Researcher: The target is a bacterial maturase, or possibly one domain of it: MRWSDKAFAEFKRRVRKLTGRSWGVSMEYRFEKLAEYLRGWVGYFGISEYYRPIPEIDHWLRRRVRMCYLKRWRWCRTKVRELVKLGTNLRLAISIGLSRKGPYRLAKTLATQSGMTNKWLKDQGLLSVKELWVNIHYPATAR

The starting binder is a nanobody: DVQLQASGGGSVQAGGSLRLSCVASQNITDLNPMGWYRQVPGSQRERVALIFDDLIEYAGSVEGRFTISRDNAKNSIYLQMNNLKPEDSAVYYCRAYIRGNYWGQGTQVTVSS

Predicted complex (target, then binder):
């Protein structure tokens, strides 16, 4: 079984809504709603084949969430402070804070990713489609 | 239709090492989840190690001692088992997801004290 093009387009539409930068909820609430949707979607469709590369989906999802954080850090000095706290090199953090690029473009940069790592995002509550899929198809015990 | 050929089992003294191999009959990529399970008589198969893209997971009882690896050019995965213990004795099965789940026939690992 695999995703249809229509089902995948709807998945992306729903994720875009839940990661919308103008949706004014806490990140904690956003992760809660993302978790509900991702678990339901993976569980309902029972992803058994790769319609699109699952790692590519997780990369896109993480980029969307990084965008949300960058949008919330409205000021140059806030972006610099928060990225340095997360481990980004100071010079690179300053380049992000001074940039005129929008938060979605900035979310793709290595400077942003060096602070908001995959591990840090997971610790904040972001689920991985890859891990959800693995838990369905590679359970801890099997018959 | 996919076939998986597991090999490399055998008998070894406690503290020893073995390397299991599993060869798939079709081309594999990093996007094909693969792993190793083991089974003792009377129990279900238990996941020992998993590899899927950059995701690698181990059972807690083998972490630090076992290493899973993949060589897509050889359509193979491997399980390097170090510091073996008698409780590691089991039939080891490889498993692959290639448009469905497939199991190898298993290879016996016996660790004597």
């Amino acid at each position: 079984m695999r995703w249809s093009d229509k089902a995948f387009a709807e998945f992306k539409r729903r994720v875009r809504k839940l990661t919308g930068r103008s949706w004014g909820v806490s990140m904690e609430y956003r992760f809660e709603k993302l978790a509900e949707y991702l678990r339901g979607w993976v569980g309902y469709f029972g992803i058994s084949e790769y319609y699109r590369p699952i790692p590519e989906i997780d990369h896109w999802l993480r980029r969307r969430v990084r965008m949300c954080y960058l949008k919330r850090w409205r000021w140059c000095r806030t972006k610099v402070r928060e990225l340095v706290k997360l481990g980004t090199n100071l010079r690179l953090a300053i380049s992000i804070g001074l940039s005129r690029k929008g938060p979605y473009r900035l979310a793709k940069t290595l400077a942003t990713q060096s602070g908001m790592t995959n591990k840090w995002l997971k610790d904040q509550g972001l689920l991985s489609v890859k891990e959800l899929w693995v838990n369905i198809h590679y359970p801890a015990t099997a018959r | 239709d996919v076939q998986l050929q597991a090999s490399g089992g055998g008998s070894v003294q406690a503290g020893g090492s073995l390397r299991l191999s599993c060869v798939a009959s079709q081309n594999i990529t990093d996007l094909n989840p693969m792993g190793w399970y083991r089974q003792v008589p009377g129990s279900q198969r238990e996941r020992v190690a998993l590899i899927f893209d950059d995701l690698i997971e181990y059972a807690g009882s083998v972490e630090g001692r076992f290493t899973i690896s993949r060589d897509n050019a050889k359509n193979s995965i491997y399980l390097q088992m170090n510091n073996l213990k008698p409780e590691d004795s089991a039939v080891y099965y490889c498993r692959a997801y290639i448009r469905g789940n497939y199991w190898g026939q298993g290879t016996q690992v016996t660790v004597s004290s």

How does it sit?

Modeller: All structures and effects here are predictions, with no binding measurements behind them. Numbering is sequential along each chain, not by an antibody scheme. The binder's framework lies along the target's tail, Y138 to A142, making backbone hydrogen bonds. CDR2 meets the target's helical K130, W133 and V134, while CDR1 and CDR3 close around Y138 and reach the stretch from S48 to P55. Each variant is compared with its parent, the best design so far.

Researcher: Which direction does affinity move with F52I?

Modeller: Downward, by prediction. The binder's F52, in CDR2, packs against the target's K130, W133 and V134. Isoleucine may be too small to cover that patch, but the variant cannot be placed reliably, so the reason is uncertain. The parent stays.

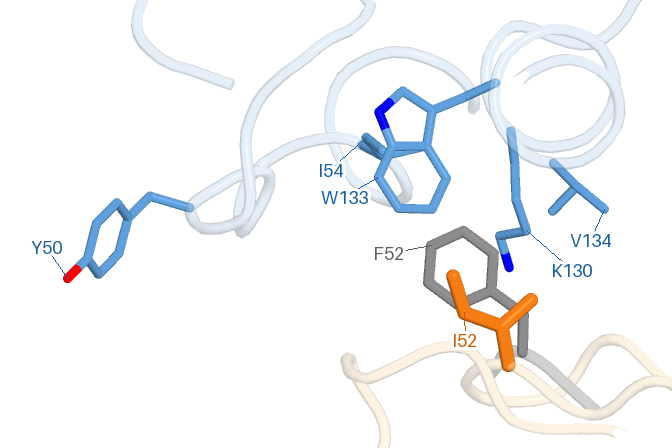
F52I beside target K130, W133 and V134, with the old side chain gray, the new one orange and target residues blue. Only one of the repeated predictions is pictured each time, with dashes for its possible hydrogen bonds; only those that persist from model to model count as bonds in the text.

Researcher: Can the L31D variant out-bind the parent?

Modeller: No, it is predicted to tie, so the parent stays. In CDR1, L31 rests on the target's P53 and P55, and its backbone hydrogen-bonds to Y50. Aspartate only grazes that area, suggesting the leucine's contacts are dispensable.

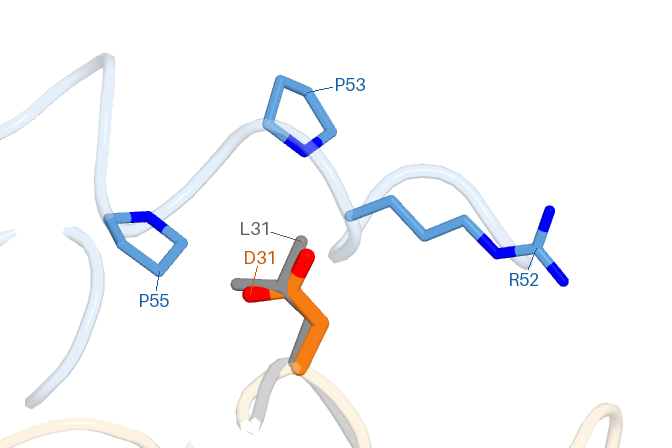
L31D with target R52, P53 and P55.

Researcher: What's L31D+F52W+Y97K likely to do to binding?

Modeller: Likely enhance it, and this becomes the parent. The binder's W52 keeps the phenylalanine's contacts, and its larger ring also reaches the target's Y51, I54 and P55. In CDR3, K97 gives up the tyrosine's packing on target H137 and Y138 but forms a salt bridge with E49. The binder's D54 also gains bonds to target R62 and N118. Since L31D alone looks neutral, the other changes probably matter more, though their shares can't be separated.

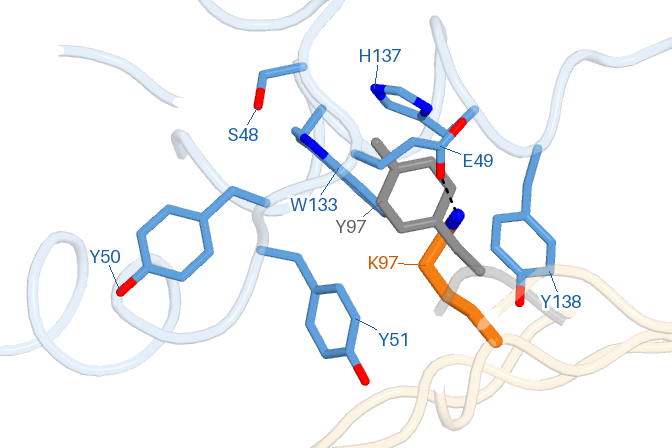
Y97K with target E49, Y51, W133, H137 and Y138.

Researcher: Might L50F+L55S+I98L be expected to bind more poorly?

Modeller: Yes, much poorer binding is expected, and it is dropped. In CDR2, F50 touches the same target residues as leucine, V134 and Y138, while S55 trades packing on K130 and E131 for a hydrogen bond to K130. CDR3 position 98 hardly meets the target either way. Crowding at 50 or lost packing at 55 could be responsible.

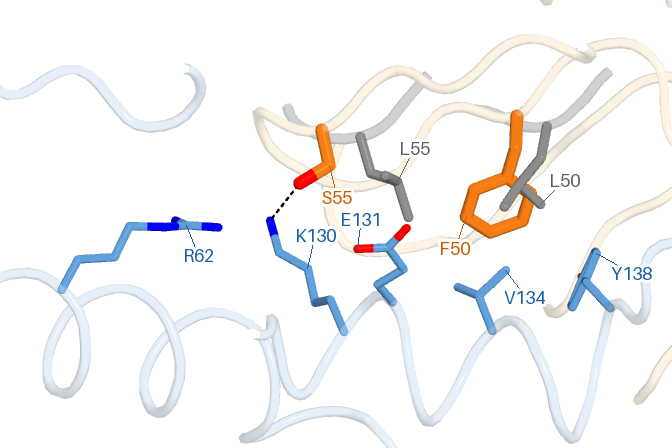
L50F and L55S with target K130, E131, V134 and Y138.

Researcher: Does M34W+D53W+K97R push affinity up or down?

Modeller: Far down in the prediction, so the parent stands. The binder's W53 lies on target P55 but cannot replace aspartate's salt bridge to K130. R97, though still positive, loses the bridge to target E49 and contacts H137 instead. CDR1 position 34 only skims target Y138, before and after. The binder's D54 loses its bridge to R62 too, so disrupted charge pairing is a plausible cause.

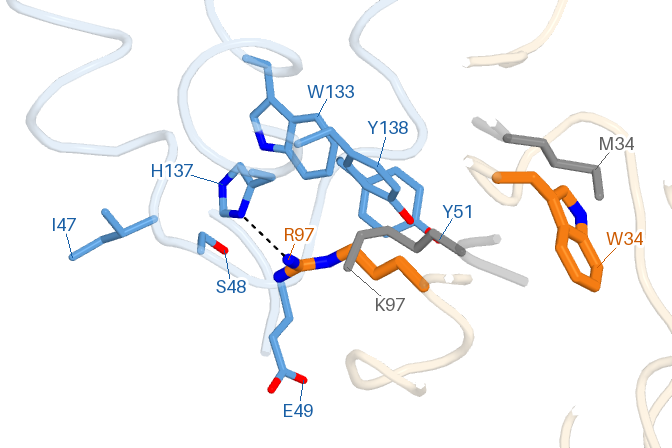
K97R and M34W with target E49, Y51, H137 and Y138.

Researcher: What happens to binding in the P33Y variant?

Modeller: It likely falls sharply, and the change is discarded. In CDR1, P33 nestles against the target's Y51, W133 and Y138, with a backbone hydrogen bond to Y138. Tyrosine loses that bond and touches only V134 and Y138, as though too bulky for the aromatic cluster.

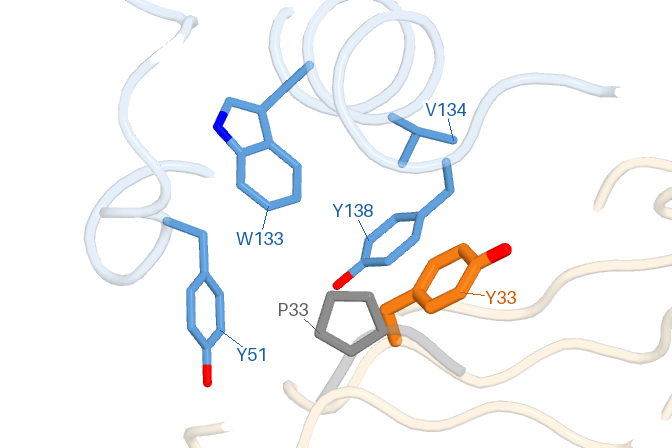
P33Y with target Y51, W133, V134 and Y138.

Researcher: Which way does affinity move with W52K?

Modeller: Steeply downward, as modelled, so tryptophan stays. Of its broad contact patch, lysine keeps only target W133, and the binder shifts, loosening CDR1's hold on Y51. A thin, charged chain seems a poor substitute for a flat ring, especially near the target's positive K130.

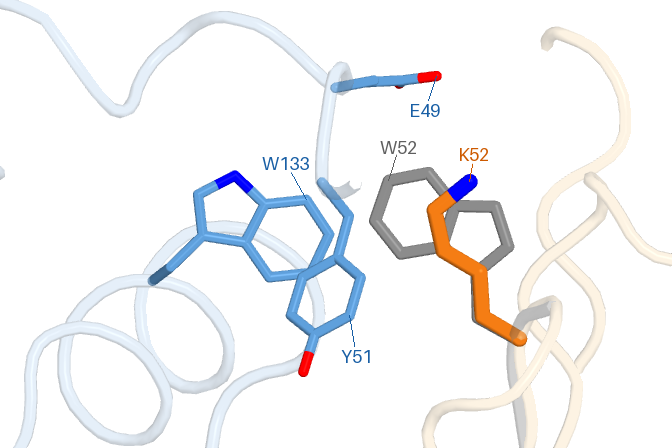
W52K with target E49, Y51 and W133, the old binder laid onto the new pose.

Researcher: Can P33V out-bind the parent?

Modeller: No, it is predicted to fall short and is set aside. Valine keeps the backbone bond to target Y138 and the packing on Y51 and Y138, but misses W133. A compact residue seems less disruptive than tyrosine, yet proline's rigid ring apparently fits best.

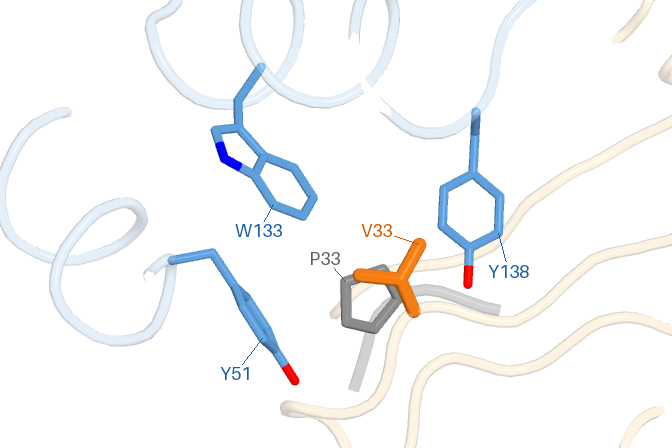
P33V with target Y51, W133 and Y138.

Researcher: What's D53W+R95Y+A96V likely to do?

Modeller: Likely diminish binding greatly, leaving the parent in place. It removes the binder's D53, which pairs with target K130, and CDR3's R95, which bonds to the H137 backbone and lies against Y138. The neighbouring A96 has little contact to lose. No dependable pose emerges, so what the replacements do is unclear.

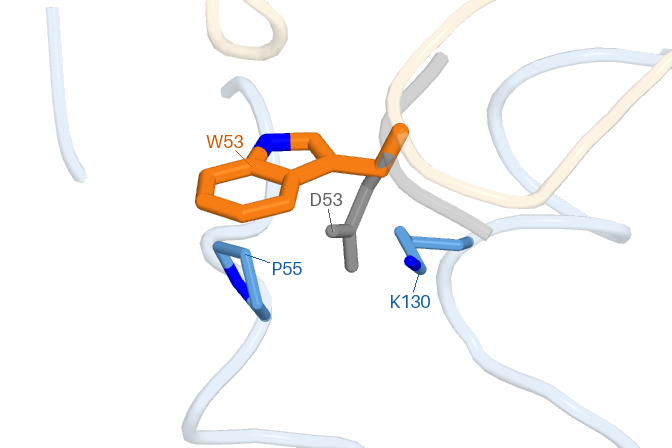
D53W with target P55 and K130.

Researcher: Might K97L be expected to bind more poorly?

Modeller: Yes, it should be weaker, so lysine is kept. Leucine preserves the backbone bonds and the packing on target Y51 and W133. Only the salt bridge to E49 disappears, which argues that this charge pair is worth having.

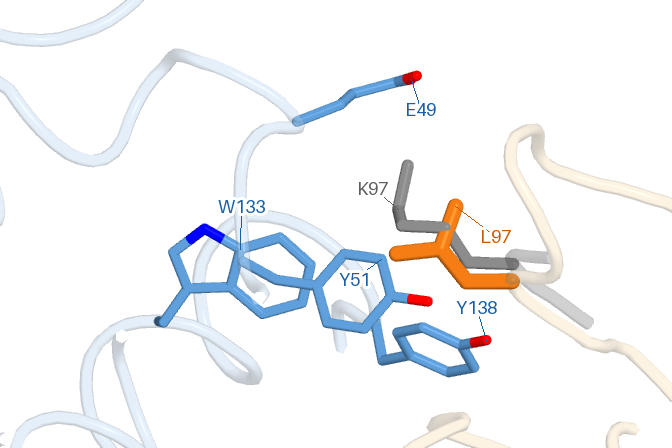
K97L with target E49, Y51, W133 and Y138.

Researcher: In your opinion, does L50D push affinity up or down?

Modeller: Down, the prediction says, and it isn't kept. The binder's L50 covers target V134 and Y138, whereas aspartate reaches only Y138. D54 also loses its bonds to target R62 and N118. Placing a charge against this greasy surface is probably costly.

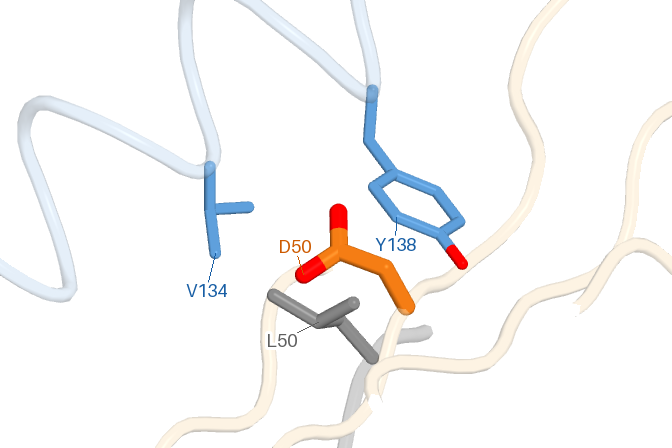
L50D with target V134 and Y138.

Researcher: What happens to binding with N32D?

Modeller: It likely goes up, making this the new parent. In CDR1, aspartate keeps asparagine's hydrogen bond to target Y51 and now packs against it too. The binder's K97 gains packing on E49 while losing a backbone bond to Y51. A carboxylate may be the better hydrogen-bond acceptor here, though these small shifts don't fully explain the gain.

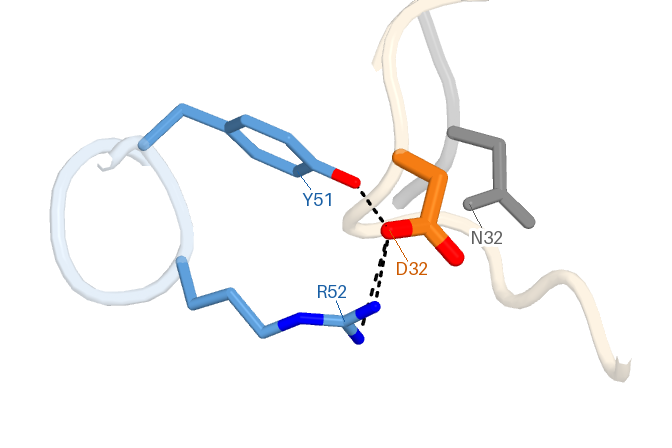
N32D with target Y51 and R52.

Researcher: Which direction does affinity take with D32Q+D53Y+G100L?

Modeller: The computed direction is sharply downward, so the parent holds. The binder's Q32 loses the bond to target Y51. In this parent, D53 bonds to both K130 and H59 of the target, whereas tyrosine merely rests on P55. CDR3's L100 finds no lasting contact where glycine had little. Losing either aspartate could account for the drop.

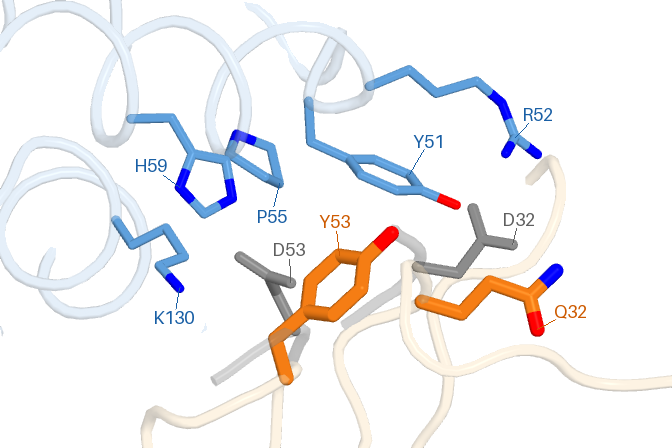
D53Y and D32Q with target Y51, P55, H59 and K130.

Researcher: Can D54S+L55T+K97Y out-bind the parent?

Modeller: No, it is expected to fall far short and is dropped. The binder's S54 abandons aspartate's links to target R62, N118 and K130. T55 swaps packing for a hydrogen bond to K130, and Y97 lies on the target's aromatic residues without bridging to E49. Several salt bridges vanish together, so no one change can be blamed.

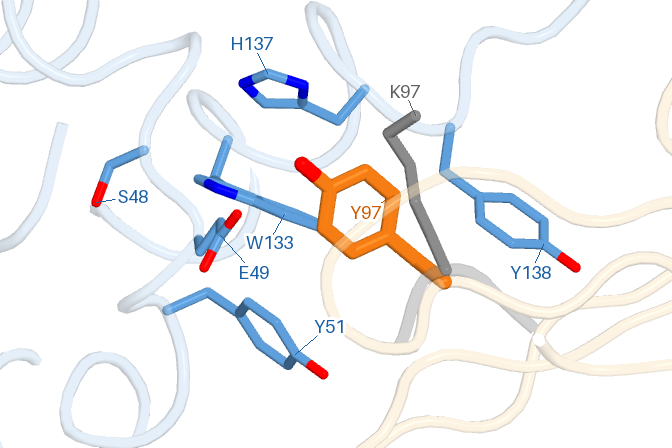
K97Y with target E49, Y51, W133 and H137.

Researcher: What's P33W likely to do to binding?

Modeller: Likely diminish it severely, so proline remains. Tryptophan touches only target Y138, losing Y51, W133 and the backbone bond, and the binder's framework Y37 also slips off Y138. As with tyrosine, there appears to be no room for a large ring.

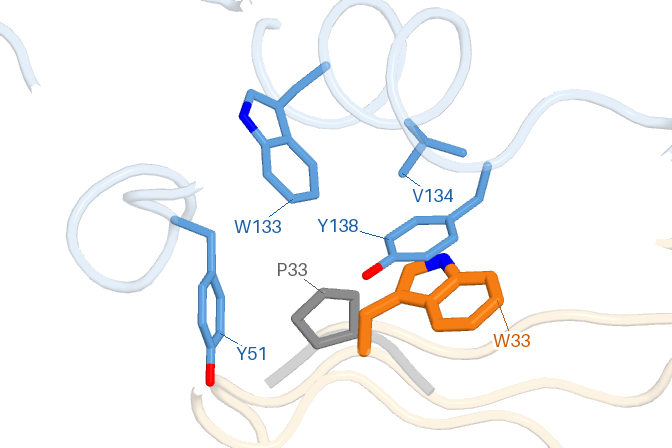
P33W with target Y51, W133, V134 and Y138.

Researcher: Might D31G+D53S+L55D be expected to bind more poorly?

Modeller: Yes, far poorer binding is expected, and the parent is retained. The binder's position 31 remains peripheral, while S53 loses its hold on target P55, H59 and K130. D55 forms a salt bridge with K130, but D54 loses its bonds to K130, R62 and N118. One new charge pair seems unable to replace that network.

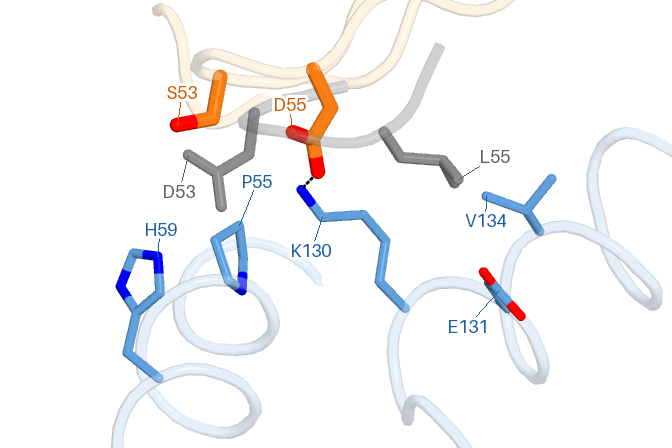
L55D and D53S with target P55, H59, K130 and E131.

Researcher: Which design comes out best overall?

Modeller: The one carrying L31D+N32D+F52W+Y97K: DVQLQASGGGSVQAGGSLRLSCVASQNITDDDPMGWYRQVPGSQRERVALIWDDLIEYAGSVEGRFTISRDNAKNSIYLQMNNLKPEDSAVYYCRAKIRGNYWGQGTQVTVSS

It is predicted to bind much better than the start, with moderate confidence in the interface.

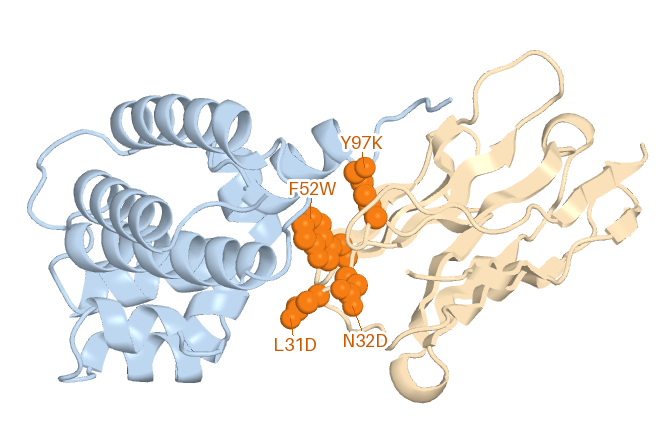
The final complex, target pale blue and binder pale orange, with side chains that differ from the start as orange spheres.

Researcher: So what does this target want from a binder?

Modeller: The predictions favor a nonpolar core bordered by well-placed charges. In the core, they favor a broad aromatic at binder position 52, spanning target Y51 to W133, proline at 33 in the aromatic cluster, and leucine at 50 over V134 and Y138. Around it, they favor lysine at 97 for target E49 and aspartate at 32 for Y51.

The binder's D53 and D54, facing target K130, H59 and R62, also look worth keeping, as do L55 and R95, though these are only altered in combinations. Framework Y37, R45 and R47 hold the target's tail and go untested, while position 31 appears tolerant. The predictions argue against bulk at 33, giving up the ring at 52, an acid at 50, and trading salt bridges for extra packing.